The target is a single-stranded DNA binding protein (Ssb-like OB fold domain-containing protein) from Candidatus Bathyarchaeota archaeon.

Target sequence: MIDRPLRIGDLKPGMEGVNLRVRVLQLLPVREVTTRFGRFHRLVDGVVEDDSGRMSITFWDAHVEALRDVKPGDLIEVRNCFISSFRGERRINVGRDSEIRKIE

Starting minibinder sequence: QEEEEAIREFFSILGRLIKENPELLSAIRSVMAENAGGSPEKVMAAIIKEIVKAAKENKYSDRFYRLLDRLEFIYSYYFGSYPFKKEQ

Structure prediction before any mutation:
């Protein structure tokens, strides 16, 4: 696990244990979904940026509640994230054992 | 080519899940054997179903559920429309 934040430009699908410091550009309304395997999730999709680029992000489950004090323009740190790709689009996933902290 | 990388990633994550939860090895091996000769999609779905079944009957660590989430992500990316389907 990398102890210091990476840059968005460094990210590749399949990376795990990723730590980032990013500015929130957009947060979409919460979505509730049930997977084909019967697992329920609450998700917030968004967009974040740093000085190396912009990237899609999804916050999972309990982190949806942590977002109540986060708004566009805020700087956040996310730790232990997973990087996925969907139809060619990279995405940061802030999942069950990830951490989020507002910096500004 | 990307599918091959995703299949390798799937089984790498599965290996970690089994290493940390060795009691699941026998059931997962049986499911893989039962689906040998089937498509990667069928094998991966059968594995995920078995792990979800175990999760319904037992309590696991947060790391277990994170690994399970990642297996589902990989499956959904290549074979289905998981909840992260891009809205148009």
């Amino acid at each position: 696990m990398i102890d210091r934040p990476l840059r968005i430009g460094d990210l590749k699908p399949g990376m795990e244990g990723v730590n980032l410091r990013v500015r929130v550009l957009q947060l979409l309304p919460v979505r509730e979904v049930t997977t084909r395997f019967g697992r329920f999730h609450r998700l917030v999709d968004g967009v974040v940026e740093d000085d190396s680029g912009r990237m899609s992000i999804t916050f999972w489950d309990a982190h949806v509640e942590a977002l109540r004090d986060v708004k566009p323009g805020d700087l956040i740190e996310v730790r232990n994230c997973f990087i996925s790709s969907f139809r060619g689009e990279r995405r940061i996933n802030v999942g069950r054992d990830s951490e989020i902290r507002k910096i500004e | 080519q990307e599918e091959e990388e995703a299949i390798r990633e799937f089984f790498s994550i599965l290996g970690r899940l089994i290493k940390e939860n060795p009691e699941l090895l026998s059931a997962i091996r049986s499911v893989m054997a039962e689906n040998a000769g089937g498509s990667p999609e069928k094998v991966m779905a059968a594995i995920i179903k078995e792990i979800v079944k175990a999760a319904k009957e037992n309590k696991y660590s947060d790391r277990f559920y994170r690994l399970l989430d990642r297996l589902e992500f990989i499956y959904s990316y290549y074979f289905g429309s998981y909840p992260f389907k891009k809205e148009q």

All structures and binding outcomes here come from computation, not from measurement.

## Trial 1

What does Y75E/F84Y/K86R do to the binder? Y75, in helix 4, touches target R36 and F37. In the terminal loop, F84 rests on target L43 and W60, while K86 has no steady partner.

Predicted binding is essentially unchanged, so the starting design remains the parent sequence. E75 trades a hydrogen bond to target R36 for a salt bridge, and Y84 shifts to target R31, perhaps an even exchange.

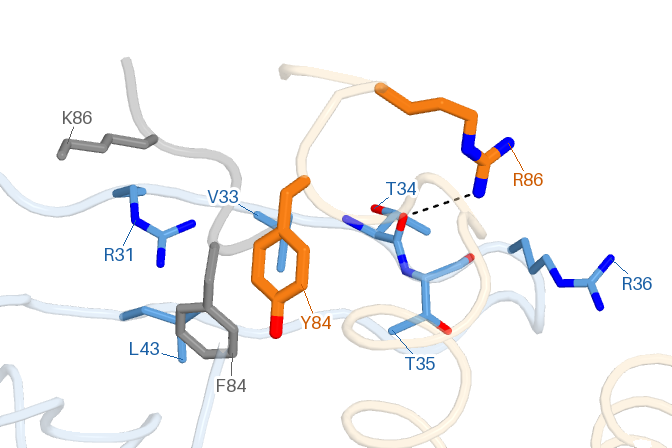
F84Y/K86R near target R31 and L43, with the old binder overlaid on the new pose (old side chains gray, new orange, target residues blue). In every panel, a dashed line is a polar contact in that particular model; the text follows the consensus of the predictions, so the two can differ.

## Trial 2

What about D69G/Y77N in helix 4, where D69 forms a salt bridge with target R39 and Y77 lies against target F86 and R87?

The variant is predicted to bind more weakly and is dropped. Its pose is uncertain, but lost charge pairing and aromatic packing are plausible causes.

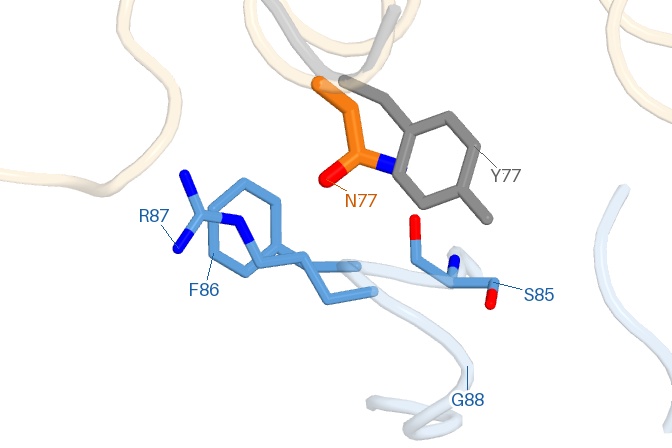
Y77N overlaid on the parent's pose, near target F86 and R87.

## Trial 3

How does L68Q/Y77G fare? It replaces a helix 4 leucine touching target R39 and removes the ring beside target F86.

This pair is predicted to diminish binding and is not kept. No reliable pose emerges, though glycine may both sacrifice packing and loosen the helix.

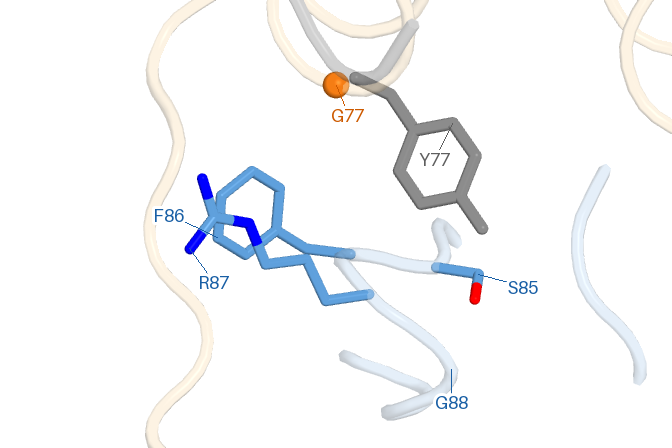
Y77G overlaid on the parent's pose, near target F86 and R87.

## Trial 4

What follows from R63G/R66F/F84R? In helix 4, R63 grazes target D97 and R66 forms a salt bridge with it, while loop residue F84 meets target L43 and W60.

Predicted binding stays about level, and the parent sequence stands. With the pose unresolved, contacts cannot explain this tolerance.

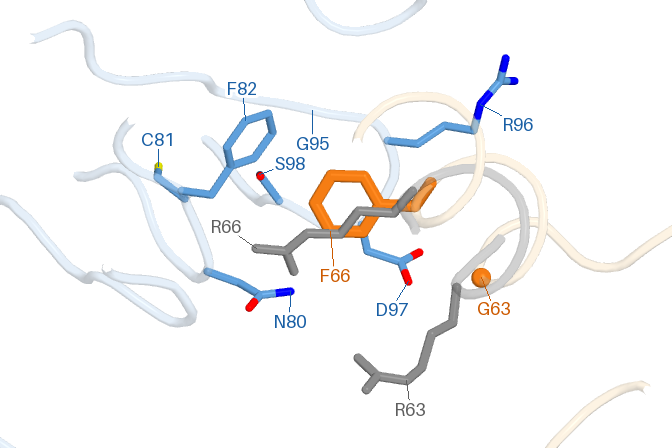
R63G/R66F near target F82, R96 and D97.

## Trial 5

Does Y65H/G80K matter, given that Y65 in helix 4 leans on target R96 and loop residue G80 has no lasting contact?

The variant is predicted to bind about as well and is not adopted. H65 still meets target R96 and K80 stays free, suggesting that either ring serves at 65.

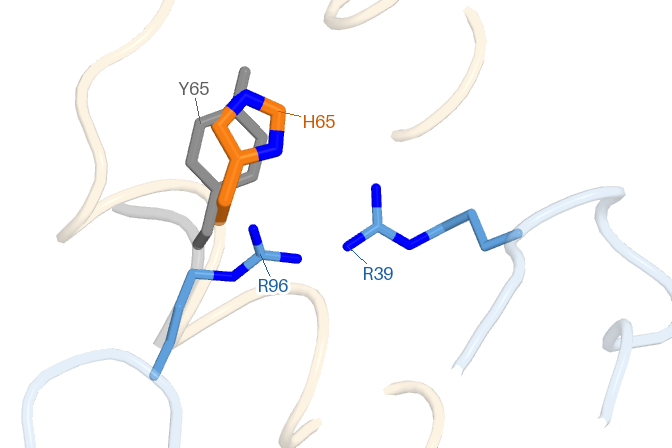
Y65H with target R39 and R96.

## Trial 6

What happens with L68E/E72S in helix 4? L68 touches target R39, while E72 pairs with that arginine, hydrogen-bonds to target T35 and contacts target F37.

Binding is predicted to weaken, so both mutations are discarded. The pose is unclear, but serine is probably too short to replace glutamate's contacts, and it lacks the charge.

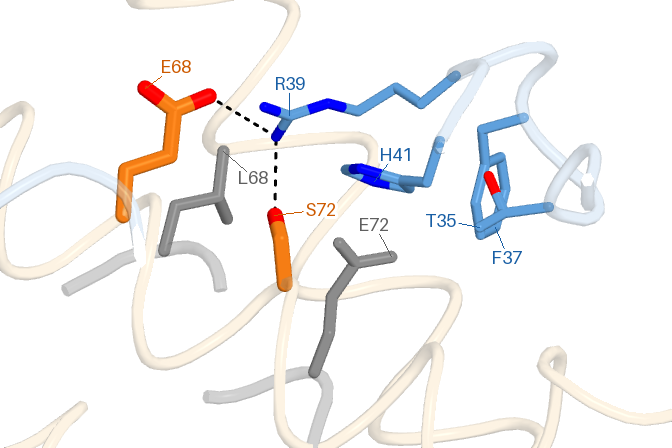
L68E/E72S near target T35, F37 and R39.

## Trial 7

What comes of I7L/R70H? I7, in helix 1, has no steady target contact, while R70, in helix 4, pairs with target E16 and touches target F82.

The mutations are predicted to boost binding greatly, making this the parent sequence. L7 remains without a partner, and H70 keeps only target F82. Elsewhere, binder R16 gains a hydrogen bond to the target's G14 backbone, D62 gains a salt bridge to target R96, and V52 leaves target R39. The compact histidine may let its neighbors settle better, although neither mutation is tested alone.

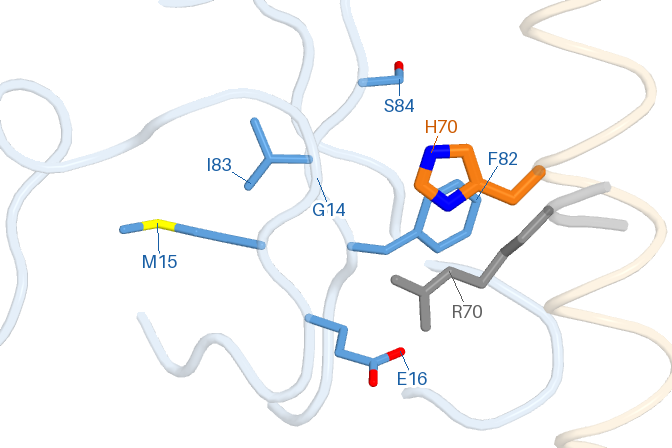
R70H near target G14, E16 and F82.

## Trial 8

How does helix 4 respond to R63H/Y65L/R66F? R63 now pairs with target E16, Y65 touches target R96, and R66 bridges target E16 and D97 beside F82.

The variant is predicted to bind far more weakly and is rejected. It has no dependable pose. R66F appears without cost in trial 4, so the arginines may matter more now that they engage target E16.

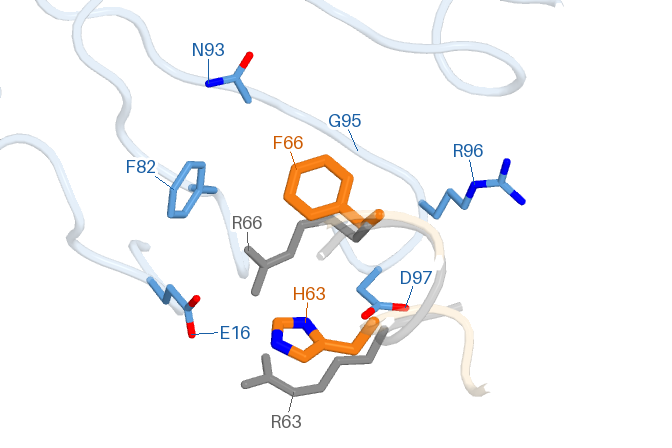
R63H/R66F near target E16, F82 and D97.

## Trial 9

What about R66W/L67R/Y82S? R66 links target E16 and D97, its neighbor L67 brushes target E16, and loop residue Y82 has no steady partner.

Predicted binding falls sharply, leaving the parent sequence in place. The binder cannot be placed reliably, but lost salt bridges or a charge disturbing helix packing could be responsible.

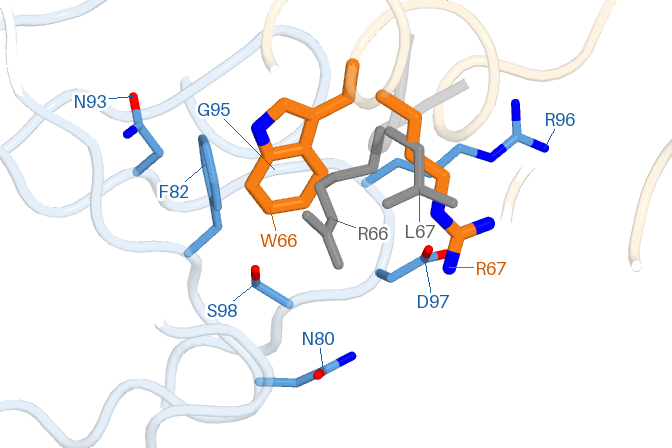
R66W/L67R near target F82, R96 and D97.

## Trial 10

What does R16N/D69N change? R16, in helix 1, holds target E16 and the G14 backbone, while D69 pairs with target R39 near the like-charged target D61.

The pair is predicted to diminish binding and is set aside. N16 hydrogen-bonds to target E16, and N69 to target R39 and H41, while binder F73 loses its packing. Neutral hydrogen bonds seem a poor exchange for salt bridges here.

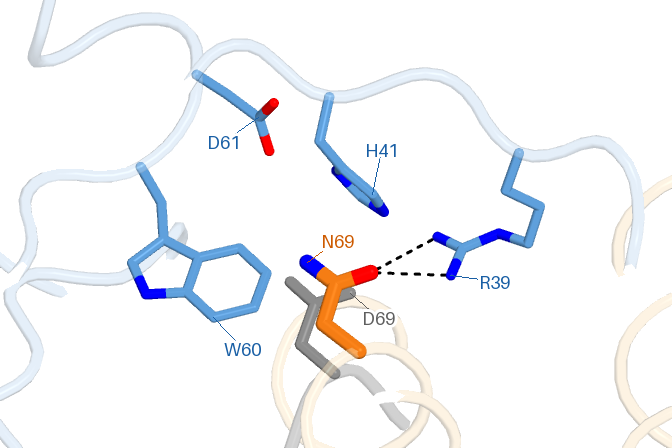
D69N with target R39, H41, W60 and D61.

## Trial 11

How does R16I/E72L/F73M perform? R16 and E72 form salt bridges to target E16 and R39 respectively, and F73, in helix 4, touches target S84 and R91.

This variant is predicted to bind much more weakly and goes no further. Its placement is uncertain, but swapping two paired charges for hydrocarbons is a likely cause.

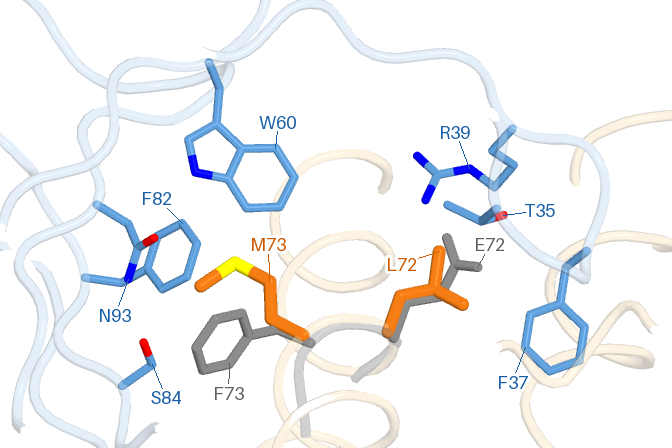
E72L/F73M overlaid on the parent's pose, near target T35, R39 and W60.

## Trial 12

What results from E41K/A45M/R63N? In helix 3, E41 pairs with target R36 and A45 sits against target F37; in helix 4, R63 pairs with target E16.

The mutations are predicted to diminish binding severely and are dropped. Without a trustworthy pose, repulsion from target R36, crowding at F37 and lost pairing with E16 all remain possible.

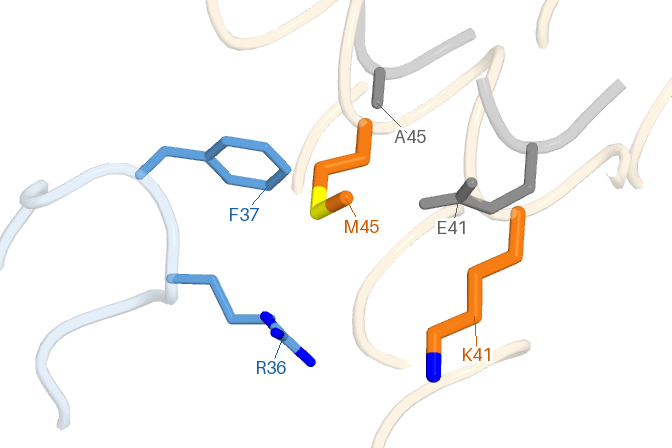
E41K/A45M beside target R36 and F37.

## Trial 13

What does E2F/D69I/F73I do? E2, in helix 1, touches target R87, D69 meets target R39 and W60, and F73 contacts target S84 and R91.

Weaker binding is predicted, so the parent sequence stays. F2 retains target R87 and both isoleucines reach target W60, but this packing apparently cannot offset the missing salt bridge to R39.

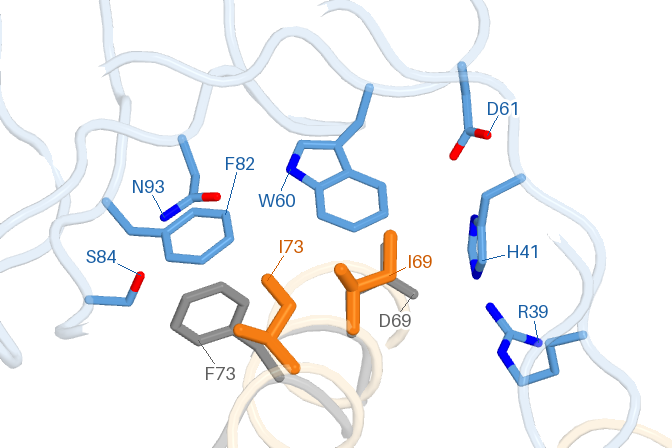
D69I/F73I near target H41, W60 and F82.

## Trial 14

What is the effect of E72R/F84G, where E72 engages target T35, F37 and R39, and F84 covers target L43 and W60?

The variant is predicted to bind far more weakly and is discarded. Its pose is unsettled, but R72 would plausibly repel target R39, and glycine offers no side chain for packing.

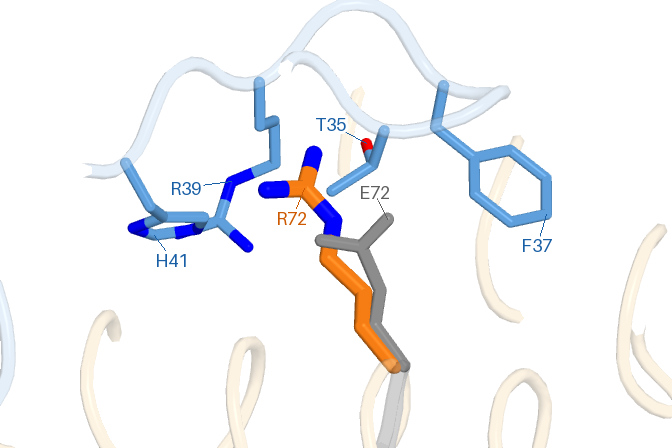
E72R overlaid on the parent's pose, near target T35, F37 and R39.

## Trial 15

How does E9Q/F73M/S81N fare? E9, in helix 1, skims the target around P13 and S85, F73 touches target S84 and R91, and loop residue S81 lacks a steady contact.

The variant is predicted to bind more tightly and becomes the parent sequence. M73 lies against target W60, F82 and S84, while Q9 makes only glancing contact and N81 nothing lasting. Flexible methionine may fit this aromatic patch better, though it is never tested alone and does not rescue trial 11.

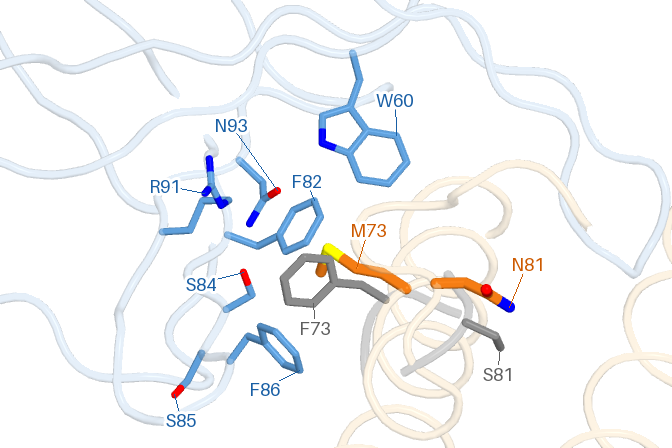
F73M/S81N with target W60, F82, S84 and F86.

## Trial 16

What happens with R66T/I74L/Y82N? R66 spans target E16, F82 and D97, whereas I74 in helix 4 and Y82 in the loop have no steady partners.

A large loss of binding is predicted, and the mutations are not kept. T66 hydrogen-bonds to target D97 but appears too short to reach E16 or F82. L74 and N82 add little contact, and binder R16 loses its bond to target G14.

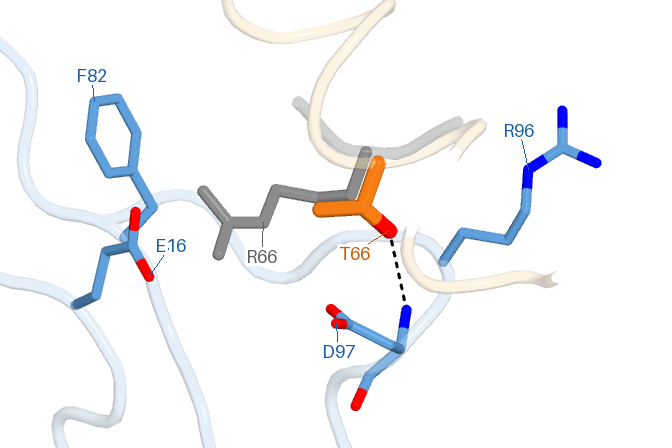
R66T near target E16, F82 and D97.

## Trial 17

What does R66Q/Y77F/F84L bring? R66 pairs with target E16 and D97, Y77 touches target F86, and F84 contacts target T35, H41, L43 and W60.

The combination is predicted to diminish binding and is rejected. Q66 hydrogen-bonds to the target backbone around D97, F77 keeps target F86, and L84 scarcely reaches the target. Binder R16 also loses its salt bridge to target E16. Lost charge pairing and loop packing probably outweigh the new bonds.

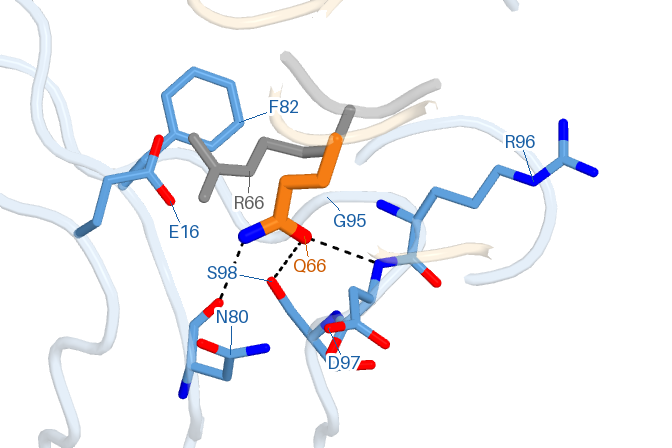
R66Q near target N80, R96, D97 and S98.

## What does this target want from a binder?

The best design comes from trial 15, carries I7L/E9Q/R70H/F73M/S81N, and is predicted to bind far more tightly than the start.

Final sequence: QEEEEALRQFFSILGRLIKENPELLSAIRSVMAENAGGSPEKVMAAIIKEIVKAAKENKYSDRFYRLLDHLEMIYSYYFGNYPFKKEQ

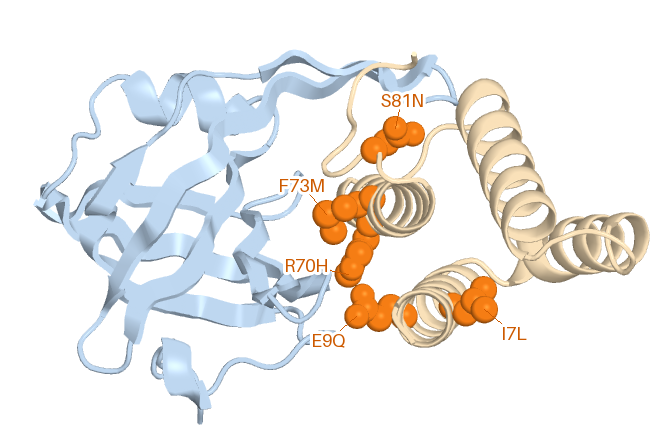
The final complex, with the target pale blue, the binder pale orange and mutated side chains as orange spheres.

The predictions favor an interface carried by helix 4, with charges matched to the target. Acidic D69 and E72 face target R39, and D62 faces target R96. Basic R63, R66 and helix 1's R16 surround target E16, with R66 also reaching target D97.

They also favor covering the target's aromatic residues: H70 on target F82, M73 on target W60 and F82, a ring at 77 on target F86, and helix 3's A45 and I48 on target F37. F84 adds packing on target L43 and W60, although the starting design tolerates its replacement.

Variants that neutralize or reverse the paired charges, or cut position 77 down to a small residue, are generally predicted to bind more weakly. Since every trial combines mutations, these preferences for single positions remain inferences.